# Fitting a minibinder to serine acetyltransferase

A tryptophan, with its broad, flat indole ring, sits just after a proline in a loop of serine acetyltransferase from Micrococcales. That loop and the short strand beyond it form the setting for this study of a 94-residue minibinder.

Target sequence: MSALYTFLVEWMWGIELPWATTVGPRLRIFHGTGLVVNADARLGADVVLRQGVCIGSRHDGGPSPVIGDGVAFGAASLVLGGIRLGDSSAIGAGAVVLVDVPDHGRMVGNPARLL

Starting binder: SNHFRLRPSKNFDPELAEKAFRRAIRLLKKNGWIFEVPPADFDPYDPDIYEAALFLAIAALKNPEFDPGDREELIRAIREIAAAFGGSVKLPFN

The two are predicted to dock like this:
Amino acid sequence: MSALYTFLVEWMWGIELPWATTVGPRLRIFHGTGLVVNADARLGADVVLRQGVCIGSRHDGGPSPVIGDGVAFGAASLVLGGIRLGDSSAIGAGAVVLVDVPDHGRMVGNPARLL
Amino acid sequence: SNHFRLRPSKNFDPELAEKAFRRAIRLLKKNGWIFEVPPADFDPYDPDIYEAALFLAIAALKNPEFDPGDREELIRAIREIAAAFGGSVKLPFN
Repeated sequence: MSALYTFLVEWMWGIELPWATTVGPRLRIFHGTGLVVNADARLGADVVLRQGVCIGSRHDGGPSPVIGDGVAFGAASLVLGGIRLGDSSAIGAGAVVLVDVPDHGRMVGNPARLL
Repeated sequence: SNHFRLRPSKNFDPELAEKAFRRAIRLLKKNGWIFEVPPADFDPYDPDIYEAALFLAIAALKNPEFDPGDREELIRAIREIAAAFGGSVKLPFN
């Protein structure tokens, strides 16, 4: 059923829908402009996304991030590569995260560092 | 790339798009899915806002805990957004 639904939506609208962006419940989006989430990224429950957030790969064909539950993204933050963001971690506005983040970790800066 | 991309047609109807968008975000909120945009930042001609709303709506529709009646209304709102961009939709549950 979901595969057929996704196919029909993609075919009829000419929109490239993410095949399998796995998104947990209660996703929250604030603003939403400039948002980019790769199809193979995985998002847990209670994630917060803001304008300009990019969740994707570092290189063409590379892996995408796995986002834990309750992760909050600041505006215009980038999270790139086959990394894991731990549950309840927070990503500062404008941060560029290229390494794993522990549960409850707070990342700031470019390149982002744990606080 | 697997990103949502809406392309306005010559027949783009921003009033229909905004009406359908507001209905969609109300249904999403009722079910615990939040889409918030300050009025000063809302541009009814910017496809990015509608693409982000569609991303959220599709994620919500995949969730089995979404209210079945609200699900049907959300699908209708999605169709209205597409119609505002000059598209047509045919879903498996017409």

All structures here were generated by a model, and the effects on binding were predicted from them, not measured.

In the starting design, binder Ile34 and Glu36 made backbone hydrogen bonds along target Leu27, Ile29 and His31, laying one strand beside another. The binder's second helix added a nonpolar face of Ala52, Phe55, Leu56 and Ala59. Each mutant was made from, and compared with, the best design so far, called the template.

## 1. Asp46 to asparagine

Asparagine in place of binder Asp46 improved predicted binding. This loop residue only grazed target Thr33 in either form, but the binder shifted once the negative charge was gone. Binder Asn2 gained a backbone hydrogen bond with target Trp19, binder Phe4 moved from target Pro18 to that tryptophan, and binder Phe35 reached target Gly32. Meanwhile, binder Asp48 and Phe55 left target Thr33 and Val37, respectively.

The benefit probably came from this new seating more than from the asparagine's own contact. The mutant became the template.

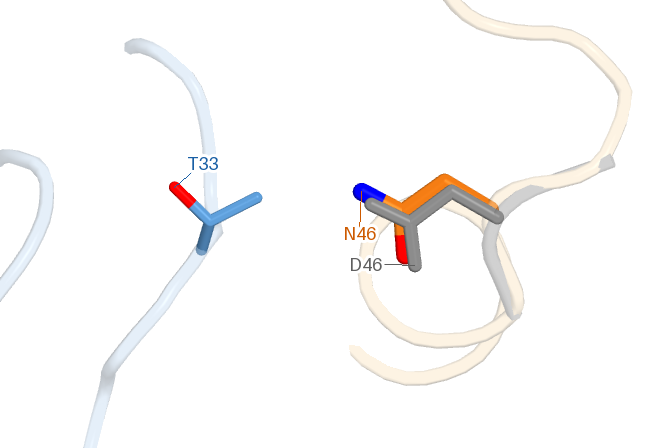
Asparagine (orange) in place of binder Asp46 (gray) near target Thr33 (blue), with the old binder laid onto the new pose. Throughout, dashed lines are the polar contacts of just the one model drawn; the text follows the consensus of the predictions, so the two can differ.

## 2. Asp41 to tryptophan

With tryptophan in place of binder Asp41, predicted binding was unchanged. The loop aspartate had both touched and hydrogen-bonded to target His31, whereas the tryptophan simply rested against it. Either the bond was worth little or the larger ring made up for it. The template kept Asp41.

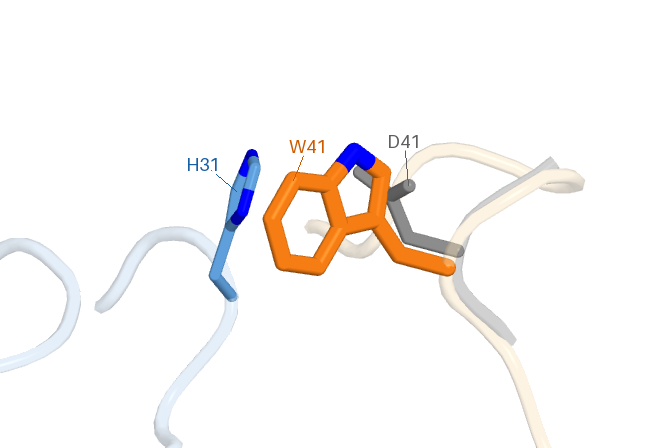
Tryptophan in place of binder Asp41, beside target His31.

## 3. Pro92 to leucine

Leucine in place of binder Pro92 made the modelled interaction much weaker. The proline, in a loop near the binder's C-terminus, had lain against target Trp19, but leucine met target Thr6 instead. The binder shifted, and its Asn2 lost the backbone bond to target Trp19. Proline restricts the backbone and sits well on aromatic rings, and either property may have mattered. The mutation was dropped.

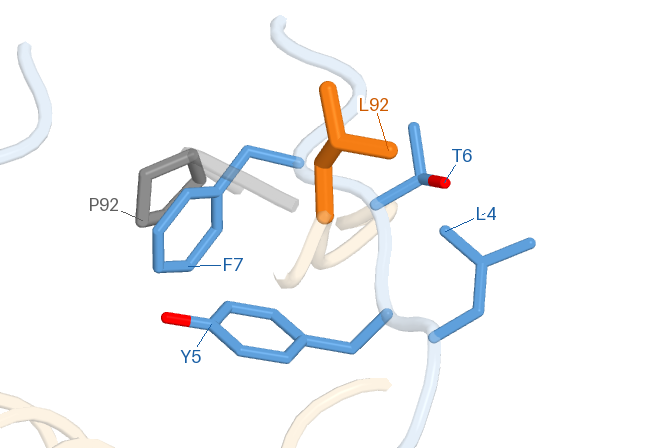
Leucine in place of binder Pro92, old binder overlaid on the new pose, with target Leu4, Tyr5, Thr6 and Phe7.

## 4. Ile49 to leucine

Leucine in place of binder Ile49 left expected affinity about level. On the second helix, isoleucine had skimmed target His31 and Thr33, and leucine settled more closely on the threonine. Rearranging the same carbons beside these polar residues apparently offered little, and Ile49 stayed.

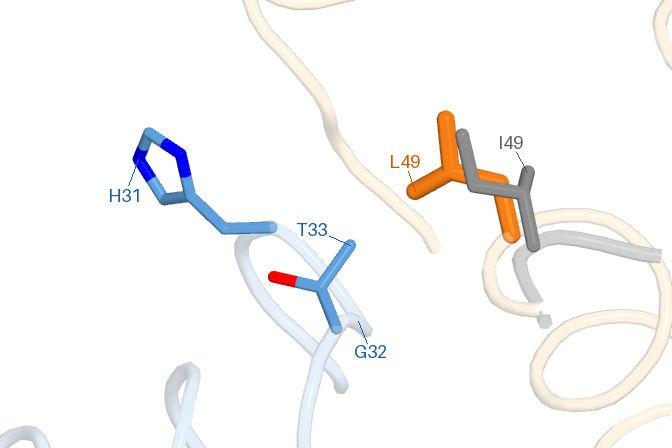
Leucine in place of binder Ile49, with target His31, Gly32 and Thr33.

## 5. Glu51 to tyrosine

Tyrosine in place of binder Glu51 reduced predicted binding. The helical glutamate had been at the fringe of target Ile15, and the aromatic ring made only glancing contact with target Leu17 and Pro18. Binder Asp48 and Lys62 gained hydrogen bonds to the target backbone, while binder Phe35 left target Gly32. These mixed changes do not clearly explain the decline. The template kept Glu51.

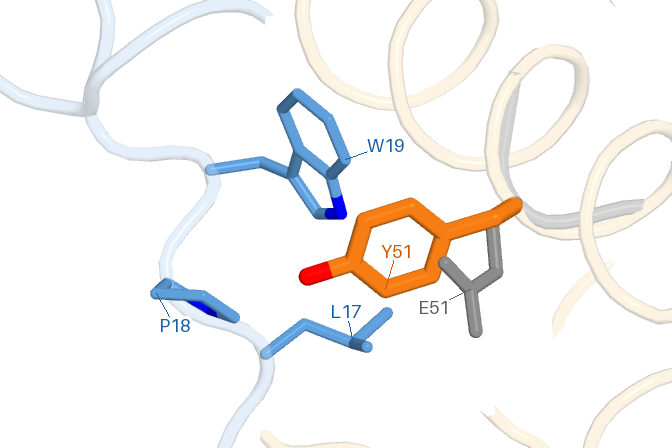
Tyrosine in place of binder Glu51, old binder overlaid on the new pose, with target Leu17, Pro18 and Trp19.

## 6. Arg7 to alanine

Alanine in place of binder Arg7 made no appreciable difference to the modelled interaction. Neither residue held a lasting contact with the target, so the long, charged side chain in this loop seemed to contribute little. The template was retained.

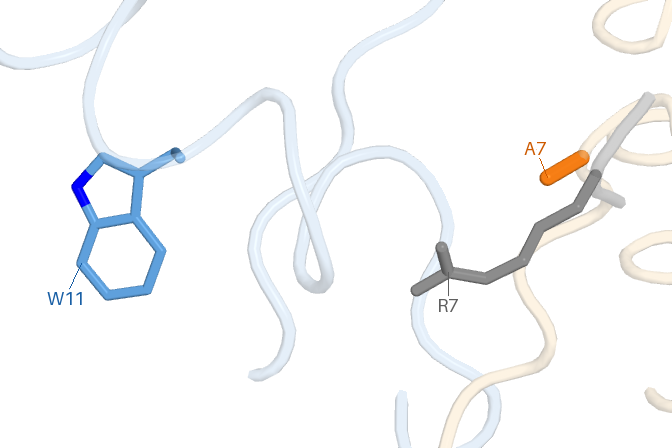
Alanine in place of binder Arg7, with target Trp11.

## 7. Ala52 to valine

Valine in place of binder Ala52 was expected to enhance affinity. From the second helix, alanine had reached only target Gly32. Valine kept that contact and extended to target Leu17 and Ile29, suggesting that its extra methyl groups filled a nonpolar space.

Elsewhere, binder Ile34 met target Phe30, and binder Glu65 formed a salt bridge with target Arg26. Binder Phe35, Phe55 and Leu56 gave up contacts with target Gly32, Thr21 and Ile29, respectively. Val52 joined Asn46 in the template.

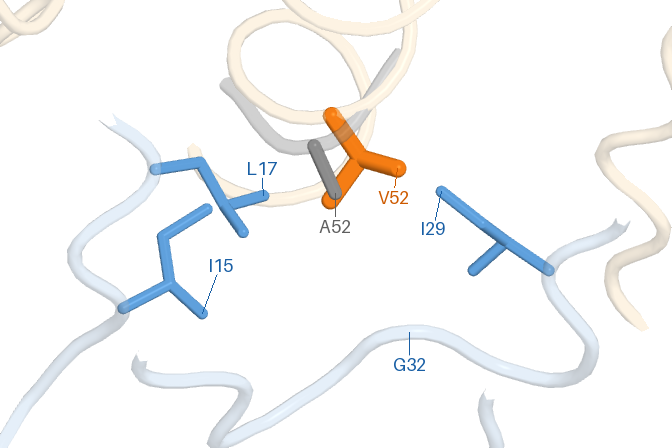
Valine in place of binder Ala52, with target Ile15, Leu17, Ile29 and Gly32.

## 8. Phe35 to leucine

With leucine in place of binder Phe35, predicted binding fell sharply. The phenylalanine had projected from the binder's strand onto target Ile29, whereas leucine lay against target Arg26. Binder Arg5 also lost its hydrogen bond to the backbone of target Ile15. Being hydrophobic was apparently not enough without the ring's reach and shape, and Phe35 stayed.

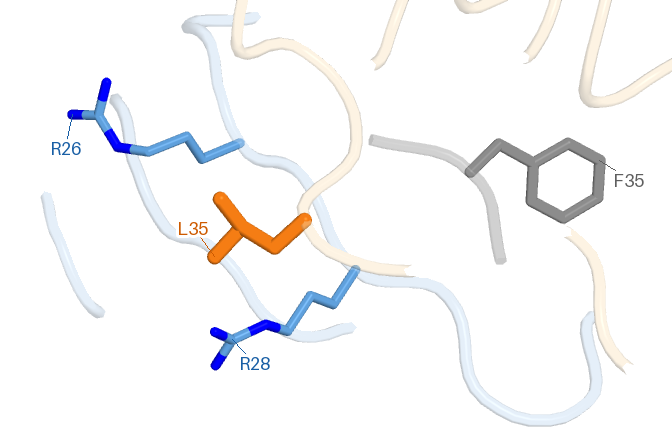
Leucine in place of binder Phe35, old binder overlaid on the new pose, with target Arg26 and Arg28.

## 9. Glu51 to aspartate

Aspartate in place of binder Glu51 weakened the modelled interaction. The shorter acid traded a faint contact with target Ile15 for one with target Leu17. Binder Leu56 regained target Ile29, but binder Asn2 no longer nestled against target Trp19. Since the charge was preserved, glutamate's length or its greater preference for helices may matter, which would also fit the tyrosine result. The mutation was set aside.

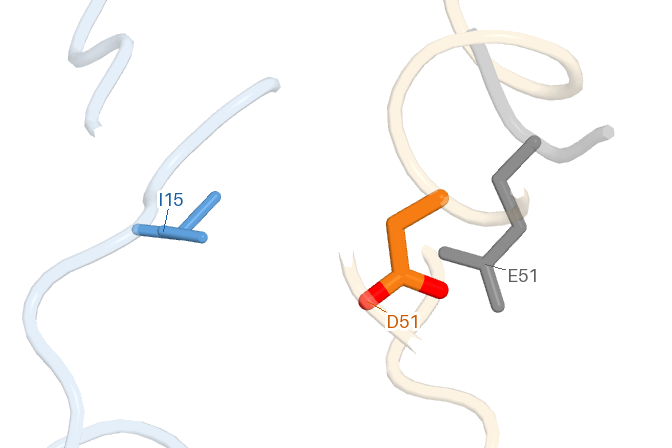
Aspartate in place of binder Glu51, with target Ile15.

## 10. Tyr50 to phenylalanine

Phenylalanine in place of binder Tyr50 left predicted binding unchanged. This helix position had no persistent contact with the target, with or without its hydroxyl group. The template kept the tyrosine.

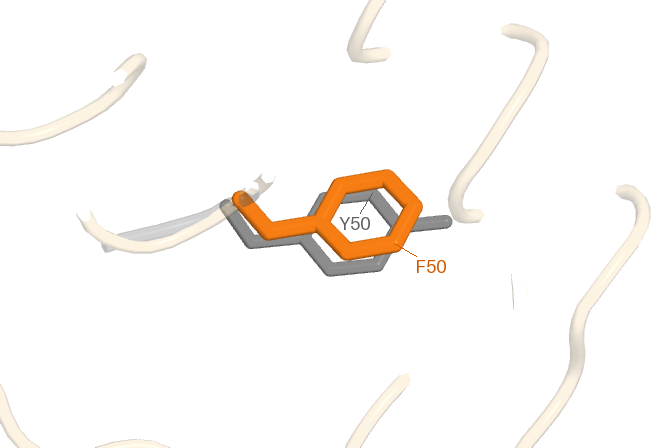
Phenylalanine in place of binder Tyr50, with no target residue near enough to draw.

## 11. Pro92 to isoleucine

Isoleucine in place of binder Pro92 was expected to reduce affinity greatly. The contact with target Trp19 vanished, and isoleucine found no stable partner as the binder shifted. Binder Leu56 reached target Ile29 and binder Lys62 bonded to the backbone of target Thr21, evidently without compensating. Like leucine, this branched hydrophobe could not stand in for proline, which stayed.

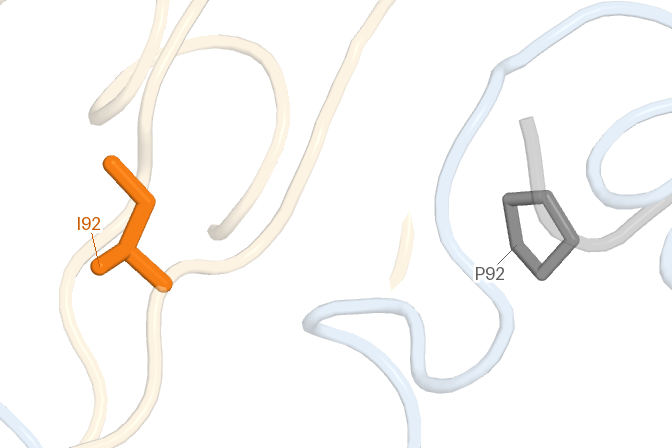
Isoleucine in place of binder Pro92, old binder overlaid on the new pose, with no target residue near enough to draw.

## 12. Leu56 to alanine

With alanine in place of binder Leu56, the modelled interaction got far weaker. Leucine had stretched from the second helix to target Leu27, while alanine only brushed target Ile29. Binder Ile58 also lost target Trp19, although binder Glu65 gained target Pro25. The truncation probably left a hollow in the nonpolar heart of the interface, and it was not kept.

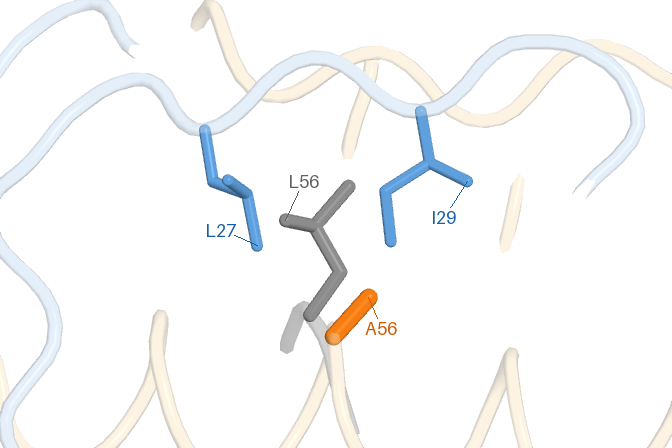
Alanine in place of binder Leu56, with target Leu27 and Ile29.

## 13. Ile58 to valine

Valine in place of binder Ile58 had little effect on predicted binding. The helical isoleucine had leaned on target Trp19, and valine, one carbon smaller, scarcely reached it. This particular contact with the tryptophan appeared dispensable. The template did not change.

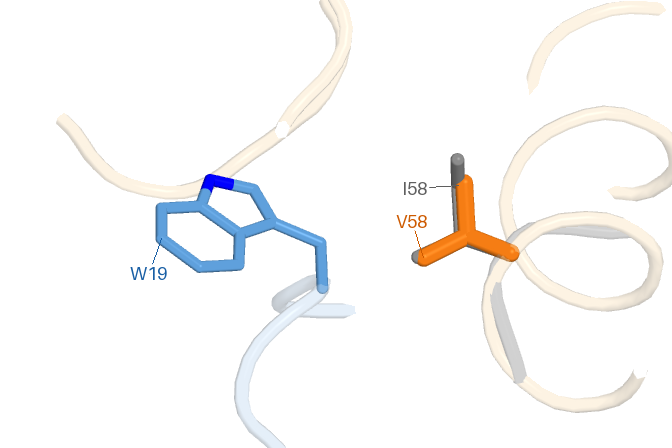
Valine in place of binder Ile58, with target Trp19.

## 14. Asp48 to alanine

With alanine in place of binder Asp48, expected affinity held steady. Alanine preserved this helix position's contact with target Ile15 and added target Glu10 and Trp13. Binder His3 and Asp43 gained hydrogen bonds to target Glu16 and Tyr5, respectively. A longer list of contacts did not amount to a better prediction, and Asp48 stayed.

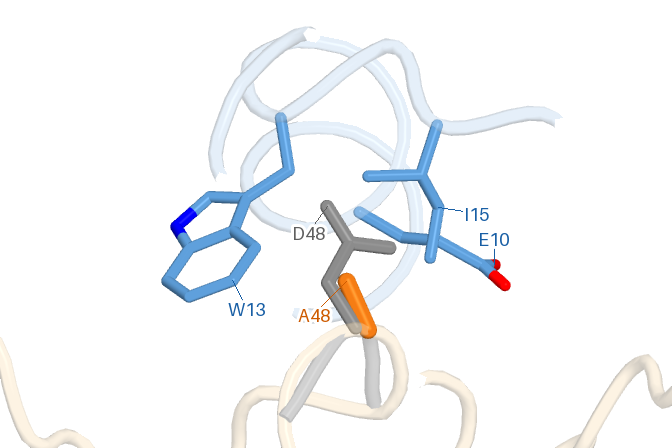
Alanine in place of binder Asp48, old binder overlaid on the new pose, with target Glu10, Trp13 and Ile15.

## 15. Asn63 to leucine

Leucine in place of binder Asn63 left the modelled interaction about as strong as before. Both residues sat against target Pro25, and binder Leu56 regained target Ile29 in the mutant. This loop position seemed to accept polar and nonpolar side chains alike. The template kept Asn63.

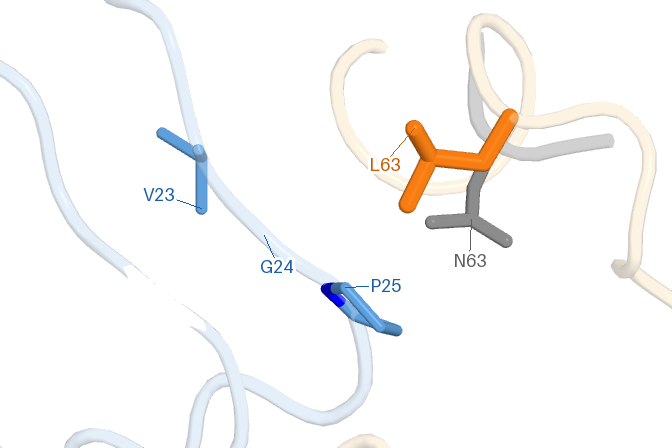
Leucine in place of binder Asn63, with target Val23, Gly24 and Pro25.

## 16. Ile58 to threonine

Threonine in place of binder Ile58 was neutral for predicted binding. Like valine, it loosened the contact with target Trp19 to a light touch, and even its polar hydroxyl carried no evident cost. Ile58 remained in the template.

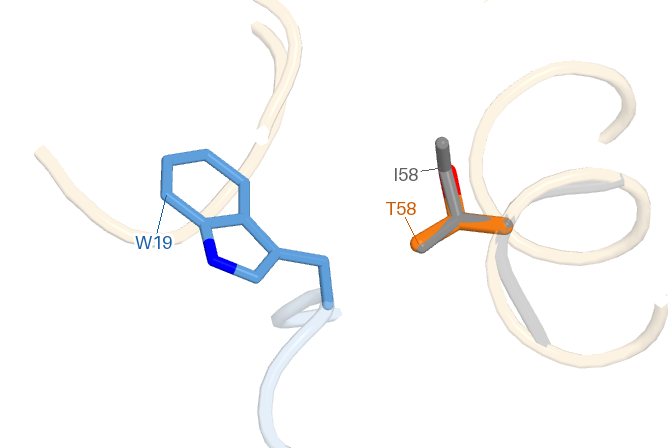
Threonine in place of binder Ile58, with target Trp19.

## 17. Ile34 to valine

Valine in place of binder Ile34 was not expected to alter affinity. It retained the backbone hydrogen bonds to target Leu27 and Ile29 and the contacts with target Arg28 and Phe30, while binder His3 gained a hydrogen bond to target Glu16. Both side chains are beta-branched and suit a strand, which probably made them interchangeable. The template stayed as it was.

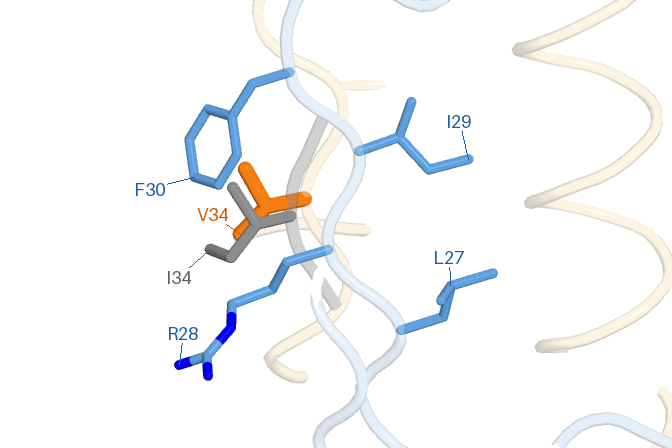
Valine in place of binder Ile34, with target Leu27, Arg28, Ile29 and Phe30.

## 18. Pro92 to arginine

Arginine in place of binder Pro92 greatly reduced predicted binding. The flexible, charged side chain abandoned target Trp19 and hardly reached target Tyr5. As the binder moved, its Asn2 lost hold of target Trp19 and its His3 left target Pro18. New contacts by binder Phe4, Phe55 and Leu56 did not offset the change, and the mutant was discarded.

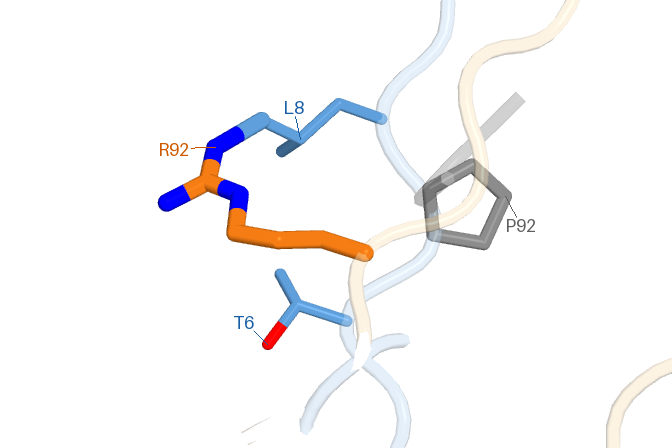
Arginine in place of binder Pro92, old binder overlaid on the new pose, with target Thr6 and Leu8.

## 19. Pro92 to leucine, alongside Val52

Leucine in place of binder Pro92, now on the template carrying Val52, again made the modelled interaction much weaker. Leucine found no lasting contact, the pose moved, and binder Asn2 and His3 parted from target Trp19 and Pro18, respectively. Every replacement at this position lost the proline's contact with the tryptophan and shifted the binder, suggesting that proline helped to fix the pose. It was kept.

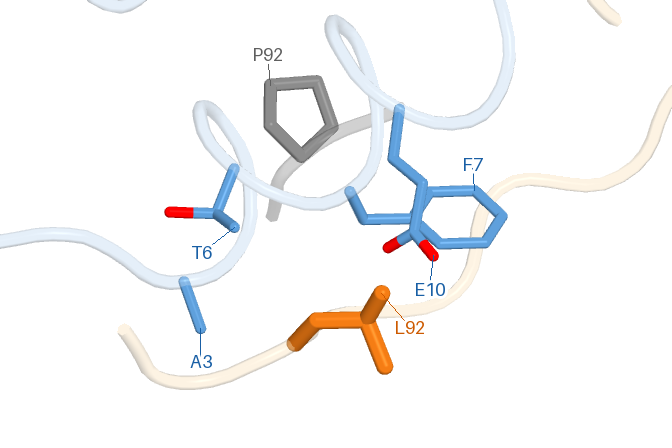
Leucine in place of binder Pro92, old binder overlaid on the new pose, with target Ala3, Thr6, Phe7 and Glu10.

## The resulting design

The best design carried asparagine in place of Asp46 and valine in place of Ala52. Its predicted binding was greatly improved over the start, and its interface was modelled with confidence.

Final binder: SNHFRLRPSKNFDPELAEKAFRRAIRLLKKNGWIFEVPPADFDPYNPDIYEVALFLAIAALKNPEFDPGDREELIRAIREIAAAFGGSVKLPFN

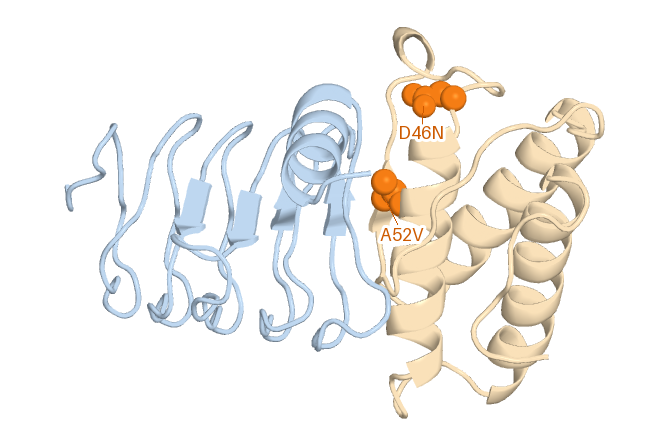
The final complex, with the target pale blue, the binder pale orange, and the side chains of binder Asn46 and Val52 as orange spheres.

## What this target wants from a binder

The predictions favored a strand pairing backed by well-fitted nonpolar side chains. Binder positions 34 and 36 supplied the backbone hydrogen bonds, with isoleucine or valine serving equally at 34. Beside them, the preferred binder residues were an aromatic Phe35 on target Ile29, a compact Val52 among target Leu17, Ile29 and Gly32, and a Leu56 long enough to reach target Leu27.

Target Trp19 appeared to be a second anchor, met by the backbone of binder Asn2 and the rigid ring of binder Pro92. Neutral asparagine at binder position 46 and glutamate at 51 were also favored, probably for indirect reasons.

The predictions argued against replacing binder Pro92, shrinking Phe35 or Leu56, or exchanging Glu51 for tyrosine or aspartate. Binder positions 7, 41, 48, 49, 50, 58 and 63 tolerated the mutations tried but gained nothing from them. Added bulk was favored only where it appeared to fill a nonpolar gap next to the paired strands.